# Shaping a minibinder for hypoxanthine phosphoribosyltransferase

The target is hypoxanthine phosphoribosyltransferase from the Bacteroidota/Chlorobiota group.

Target sequence: MADFIFEKYISKEEIDKRVKEIATNISNDYKDKEPVILLTLKGAIIFGADLMREITIPLKVETIIAKSYGNNIQTSGAVNILQNQVDFKNKDIIIIEDIVDTGLTMKKLLEHLKKEEACSIEICTLLYKPDNIVEKVDIKYCGFSIKPLFVVGYGLDYAEYGRNLKDIYIKIK

Starting binder: QLTAEERFQRALSEAAALFARMAEAEAEGDEEELEELEAIEEEVVERFKRQFQEFLEEQRRRRQQ

This is the structural model for those sequences.
């Protein structure tokens, strides 16, 4: 067993404050629209739920599950989840991510949604590691910009652990 | 009789618990359990989407009154 040591990095209180700020900005920016909120499962489910509860305008909830086989985005073994199928054509889409690290996965998702003829596509991420970016992506709503640290909690996991923690922790050792 | 908010909270908790169990099964290398969890994933996620959408519609109806 790995003996990792974690330290609290971003408290639930700090997260809640930032989530409310982002939700207010989204509500104002889309006030005359009904955006499709596209959750990238599994990591974004906690952030996305907390965020959407604070958004005051009508919205449509949708999900995607990306599994990594190399750098490919694909539906999970439950392909039918994506086949519950928001028609993305002419929709205003806000992608919800837990973290944007290299931008590679996000770039592929953006290309896919462009092929679906979405009206607009914006990115909302809880965490952003600008120093790790390999593919530039424009992030309209960013919770926290962080150094290239290993983080867990609030839906984020390290080696599939830590996802249930309420605060965000960093790996010290 | 659960309210729309209570049904949404239950569905969110169920989805989060499923994801946590899948992460544990993957870390333990329990491929059989992971396959079983993946088999119910679609239903759990669909329930979450449905219950959340119903909660949002109820909130909208209350604002219109």
């Amino acid at each position: 067993m790995a003996d990792f040591i974690f330290e609290k990095y971003i408290s639930k209180e700090e997260i809640d404050k930032r989530v409310k700020e982002i939700a207010t900005n989204i509500s104002n920016d889309y006030k005359d629209k009904e955006p499709v909120i596209l959750l990238t499962l599994k990591g974004a489910i906690i952030f996305g739920a907390d965020l959407m509860r604070e958004i005051t305008i009508p919205l449509k909830v949708e999900t995607i599950i990306a599994k990594s086989y190399g750098n490919n985005i694909q539906t999970s073994g439950a392909v039918n989840i994506l086949q519950n199928q928001v028609d993305f054509k002419n929709k205003d889409i806000i992608i919800i991510e837990d973290i944007v690290d290299t931008g590679l996965t996000m770039k592929k998702l953006l290309e896919h949604l462009k092929k679906e003829e979405a009206c607009s596509i914006e990115i909302c991420t809880l965490l952003y590691k600008p120093d790790n970016i390999v593919e530039k992506v424009d992030i309209k709503y960013c919770g926290f910009s962080i150094k290239p640290l290993f983080v867990v909690g609030y839906g984020l996991d390290y080696a599939e652990y830590g996802r249930n923690l309420k605060d965000i922790y960093i790996k010290i050792k | 009789q659960l309210t729309a908010e209570e049904r949404f909270q239950r569905a969110l908790s169920e989805a989060a618990a499923l994801f946590a169990r899948m992460a544990e099964a993957e870390a333990e290398g329990d491929e059989e359990e992971l396959e079983e969890l993946e088999a119910i994933e679609e239903e759990v996620v669909e329930r979450f989407k449905r219950q959340f959408q119903e909660f949002l519609e109820e909130q909208r109806r209350r604002r219109q009154q």

Every structure here, and every gain, loss or tie in binding, is computed rather than measured.

## Helix 1 and the target's I45 and I46

Problem: The binder's A16, in helix 1, makes no steady contact with the target. What does A16L do?

Solution: It is predicted to boost binding. L16 reaches the target's I46, probably burying hydrophobic surface that alanine leaves uncovered. On helix 2, L56 shifts from the target's L59 to R53, and R63 gains a hydrogen bond to the target's I55 backbone. This variant becomes the baseline, the design that subsequent edits build on and are compared with.

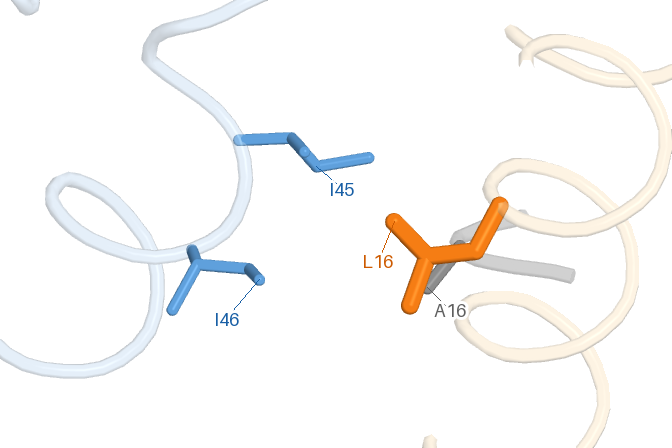
A16L near the target's I45 and I46, with the old side chain gray, the new one orange and target residues blue. The close-ups each come from a single predicted structure, whose polar contacts are dashed; a bond that most other predictions lack is treated as absent in the text.

Problem: The binder's L12 rests against the target's I45. How does L12F fare?

Solution: The variant is predicted to bind far worse, and it has no reliable modelled placement on the target. A rigid aromatic ring may be too bulky here.

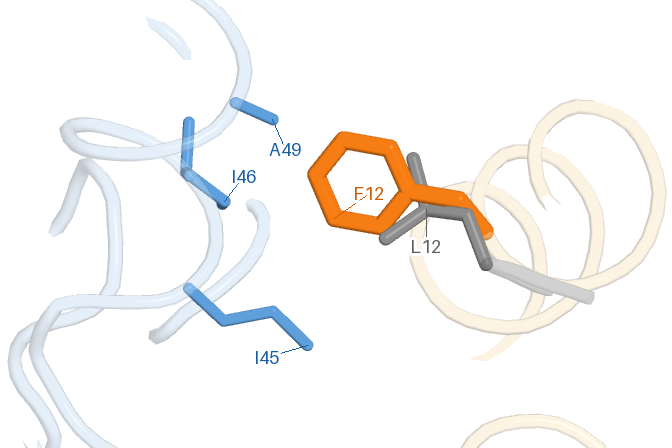
L12F with the target's I45, I46 and A49.

Problem: The binder's A15 only grazes the target's I45. What follows from A15L?

Solution: This edit is predicted to diminish binding. L15 and L16 both now meet I45, but the binder's F8 loses the target's R53, and its E41 loses I65. The added bulk may nudge the binder away from contacts elsewhere.

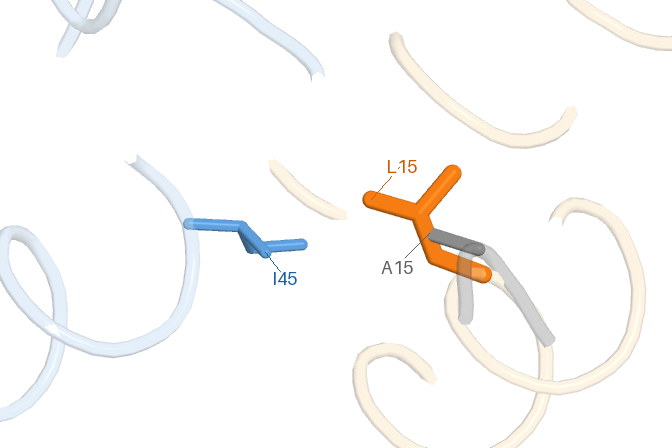
A15L beside the target's I45.

## Around the target's I65 and E160

Problem: On helix 2, the binder's E41 lies against the target's I65. What is the effect of E41S?

Solution: The variant is predicted to bind more weakly. S41 has no lasting target contact, probably because serine lacks the stretch of carbon chain that glutamate lays against isoleucine.

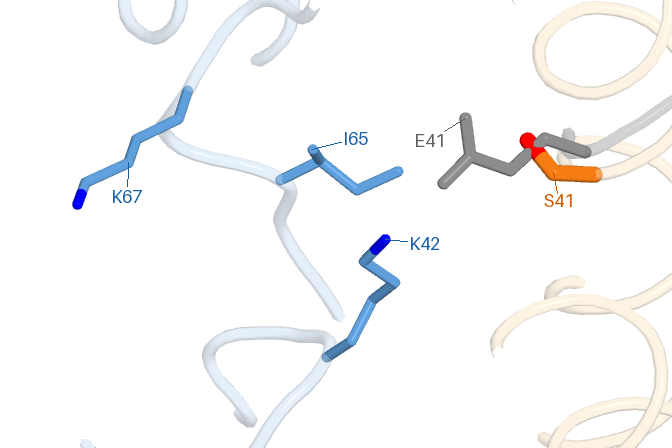
E41S with the target's K42, I65 and K67.

Problem: The binder's E24, on helix 1, just brushes the target's E160. Does E24N matter?

Solution: Predicted binding is about the same, so the baseline keeps E24. Asparagine touches E160 just as lightly, suggesting that the charge matters little.

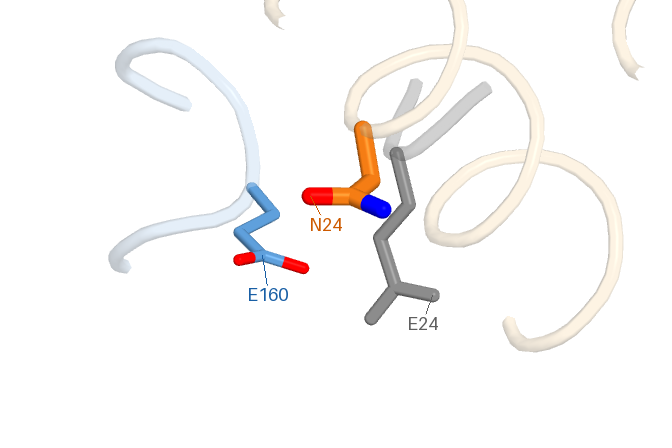
E24N near the target's E160.

## Helix 1 along the target's L41 to A49

Problem: The binder's L12 contacts the target's I45. What happens with L12Q?

Solution: Glutamine is predicted to diminish binding. Q12 still meets I45, and the binder's F8 and L16 pick up the target's A49 and I45, respectively. However, F8, F52 and L56 all lose the target's R53. A polar amide probably suits this hydrophobic patch poorly.

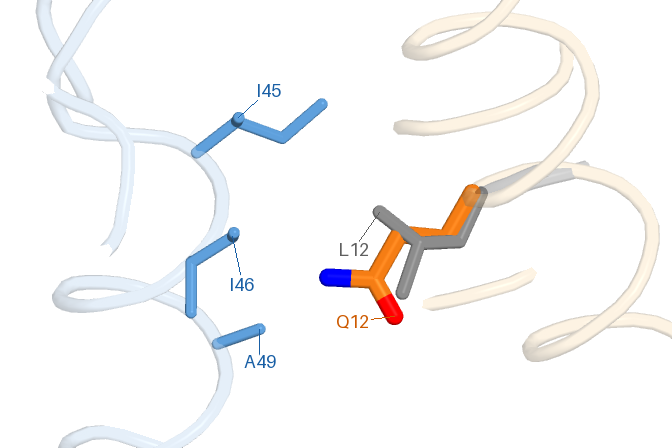
L12Q with the target's I45, I46 and A49.

Problem: The binder's F19 nestles against the target's L41, K42 and I45. How does F19S compare?

Solution: It is predicted to bind much more weakly, with no dependable bound structure. Small, polar serine presumably cannot replace the ring's broad nonpolar surface.

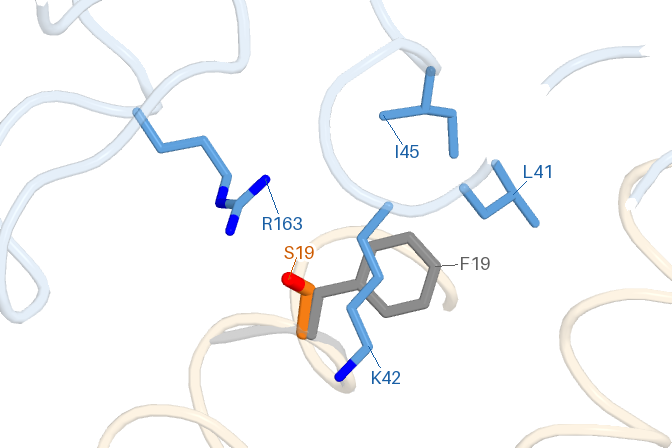
F19S laid onto the baseline's pose, with the target's L41, K42, I45 and R163.

Problem: What does L12M make of the binder's leucine contact with the target's I45?

Solution: Binding is predicted to hold steady, and L12 stays. M12 spreads across the target's I45, I46 and A49, and the binder's L16 gains I45, while F8 loses the target's R53. Flexible, nonpolar methionine seems to fit where phenylalanine and glutamine struggle, though its wider reach brings no net gain.

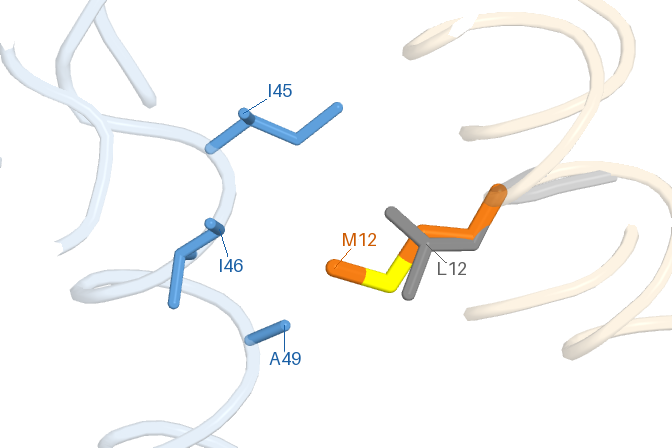
L12M with the target's I45, I46 and A49.

Problem: The binder's F19 covers the target's L41, K42 and I45. What about F19L?

Solution: Leucine is predicted to diminish binding sharply, leaving the binder's placement uncertain. Together with serine, this suggests that the site needs the ring's size or flat shape as well as its hydrophobicity.

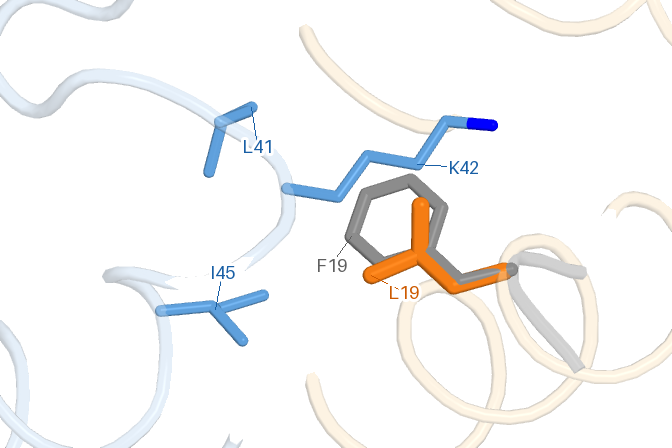
F19L laid onto the baseline's pose, with the target's L41, K42 and I45.

Problem: The binder's M22 leans on the target's K42. How does M22L do?

Solution: The variant is predicted to bind worse. L22 scarcely reaches K42, so methionine's longer, unbranched chain is probably the better partner for lysine's carbon chain.

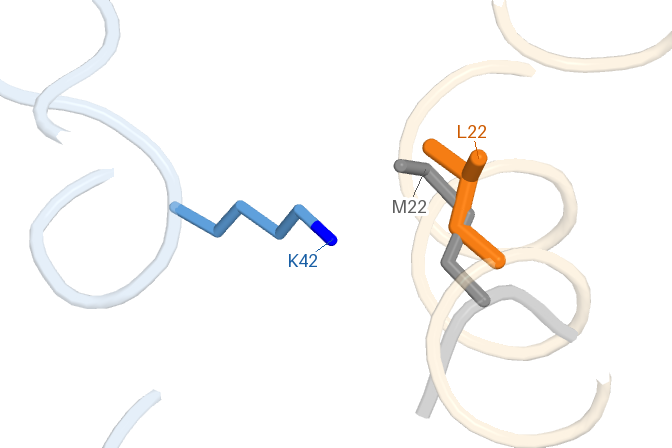
M22L beside the target's K42.

## The flanks at the target's R53 and E160

Problem: On helix 2, the binder's F55 sits against the target's R53. What comes of F55I?

Solution: This edit is predicted to diminish binding. I55 keeps no steady target contact, and the binder's R63 loses its hydrogen bond to the target's backbone, although F52 and L56 gain the target's G48 and L59, respectively. A flat ring likely lies against arginine better than a short, branched chain does.

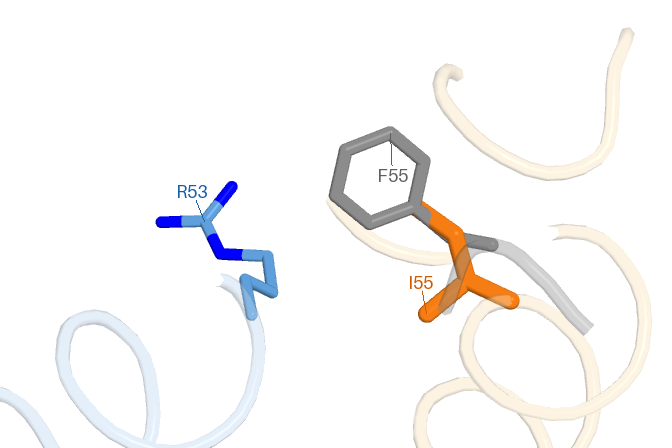
F55I beside the target's R53.

Problem: The binder's E24 is in faint contact with the target's E160. What does E24S change?

Solution: Predicted binding is essentially unchanged, and the edit is left behind. S24 has no consistent contact, so that light touch appears dispensable.

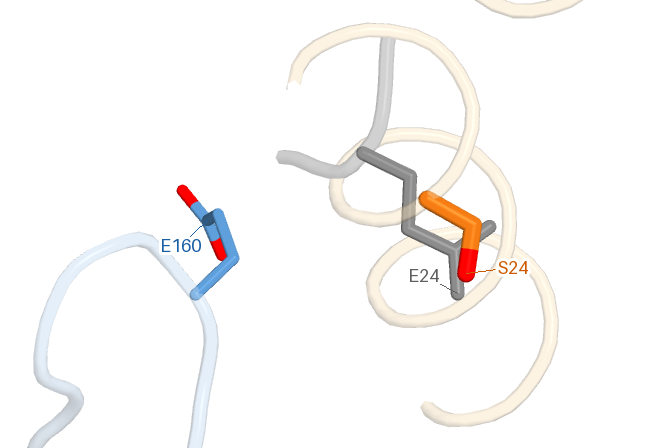
E24S near the target's E160.

Problem: The binder's A23 skims the target's D157 and E160. How does A23V fare?

Solution: It is predicted to bind more weakly, even though V23 makes fuller contact with E160. Valine may crowd this acidic loop, and it also favors helices less than alanine does.

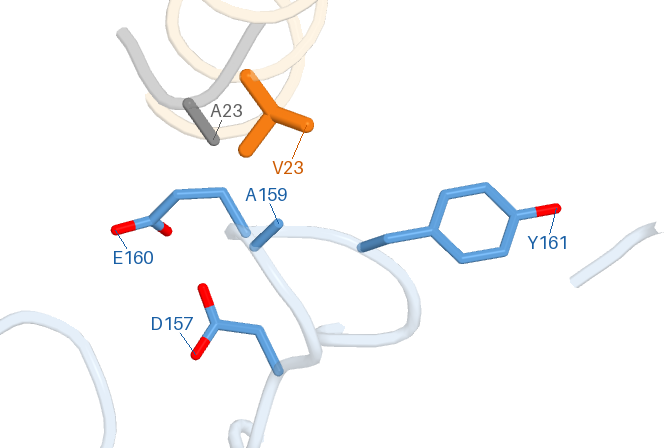
A23V with the target's D157, A159, E160 and Y161.

## The hydrophobic center

Problem: The binder's L16 touches the target's I46. What happens with L16F?

Solution: The variant is predicted to bind far worse, and its position on the target becomes unreliable. With leucine ahead of both alanine and phenylalanine, the space seems to suit a medium-sized side chain.

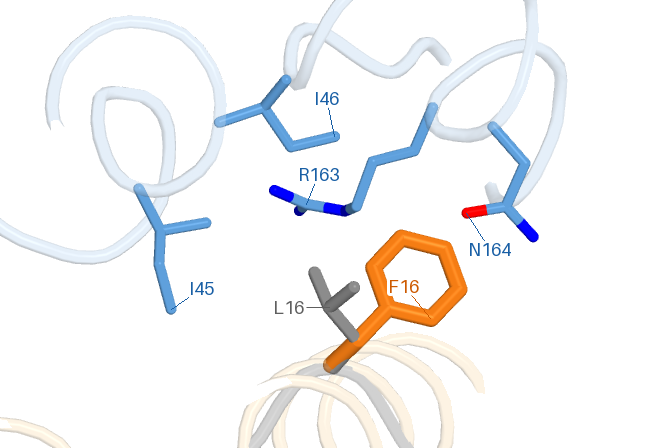
L16F laid onto the baseline's pose, with the target's I45, I46, R163 and N164.

Problem: On helix 2, the binder's F48 presses against the target's L39 and I45. What does F48M do?

Solution: Methionine is predicted to diminish binding greatly, and no trustworthy complex emerges. A slender, flexible chain probably cannot fill this hydrophobic site as the ring does.

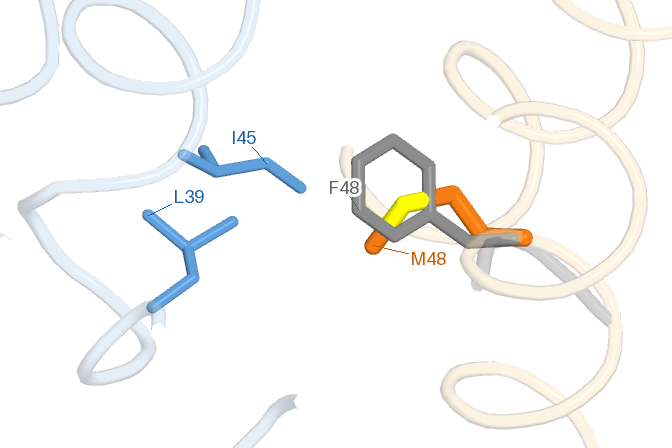
F48M laid onto the baseline's pose, with the target's L39 and I45.

## The edges of the interface

Problem: Toward the end of helix 2, the binder's R60 meets the target's P58. How does R60Y compare?

Solution: The variant is predicted to bind much more tightly. Y60 keeps P58 and adds the target's I57. Aromatic rings often stack well on proline, and tyrosine likely covers this nonpolar stretch of loop better than charged arginine. The baseline now carries A16L+R60Y.

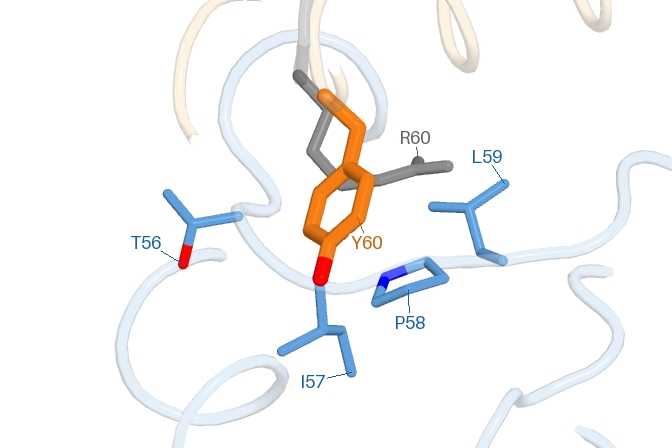
R60Y with the target's T56, I57, P58 and L59.

Problem: In this baseline, the binder's E24 sits close to the target's E160, which is also negative. What is the effect of E24A?

Solution: The edit is predicted to leave binding much as it is, and is not kept. A24 only grazes E160. As with asparagine and serine, removing the charge brings no clear benefit, so any repulsion is probably weak.

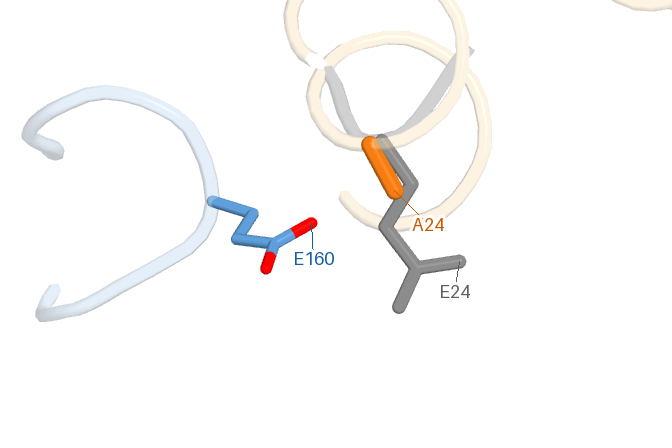
E24A near the target's E160.

Problem: The binder's F55 lies along the target's R53. What follows from F55H?

Solution: The variant is predicted to bind about as well as the baseline, which retains F55. H55 preserves the R53 contact, while the binder's F19 loses the target's L41 for no obvious reason. Given the isoleucine result, a flat ring seems to count for more than hydrophobicity here.

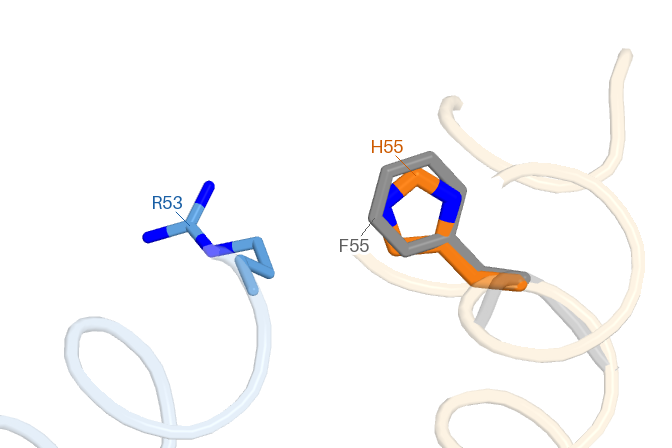
F55H beside the target's R53.

## What this target wants from a binder

The best design is A16L+R60Y. It is predicted to bind far better than the starting binder, and its interface is modelled with confidence.

Final binder: QLTAEERFQRALSEALALFARMAEAEAEGDEEELEELEAIEEEVVERFKRQFQEFLEEQYRRRQQ

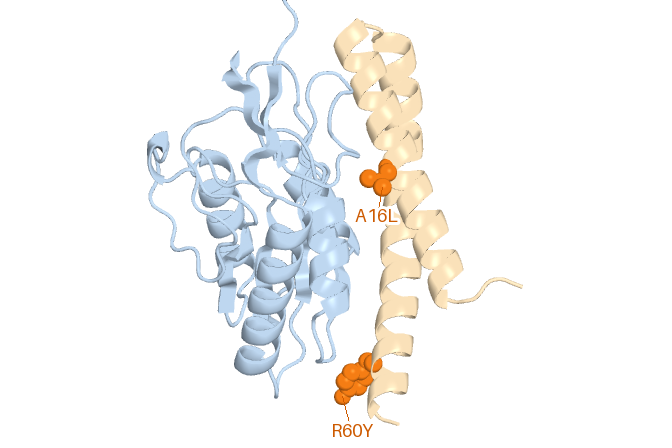
The whole final complex, with the target pale blue, the binder pale orange and the side chains changed by A16L+R60Y as orange spheres.

The predictions favor a closely fitted hydrophobic center. The binder's F19 and F48 bring aromatic rings to the target's I45 and the nearby L39, L41 and K42. Beside them, binder position 16 prefers leucine against the target's I46, and position 12 accepts leucine or methionine against I45.

Farther out, the predictions favor tyrosine at binder position 60 against the target's I57 and P58, and phenylalanine or histidine at 55 against R53. The binder's long M22 and E41 side chains are worth keeping for their reach to the target's K42 and I65. Binder position 24 tolerates every replacement tried.

Other modelled contacts are untested by edits. The binder's F52 lies against the target's A49, M52, R53 and V61, its K49 forms a salt bridge with the target's E62, and its Q53, Q59 and R63 hydrogen-bond to the target's backbone.

On the binder, the predictions argue against phenylalanine at 12 or 16, glutamine at 12, enlarging A15 or A23, and giving up the rings at 19, 48 or 55. A new contact can still come with weaker predicted binding, so the fit of the whole interface is the better guide.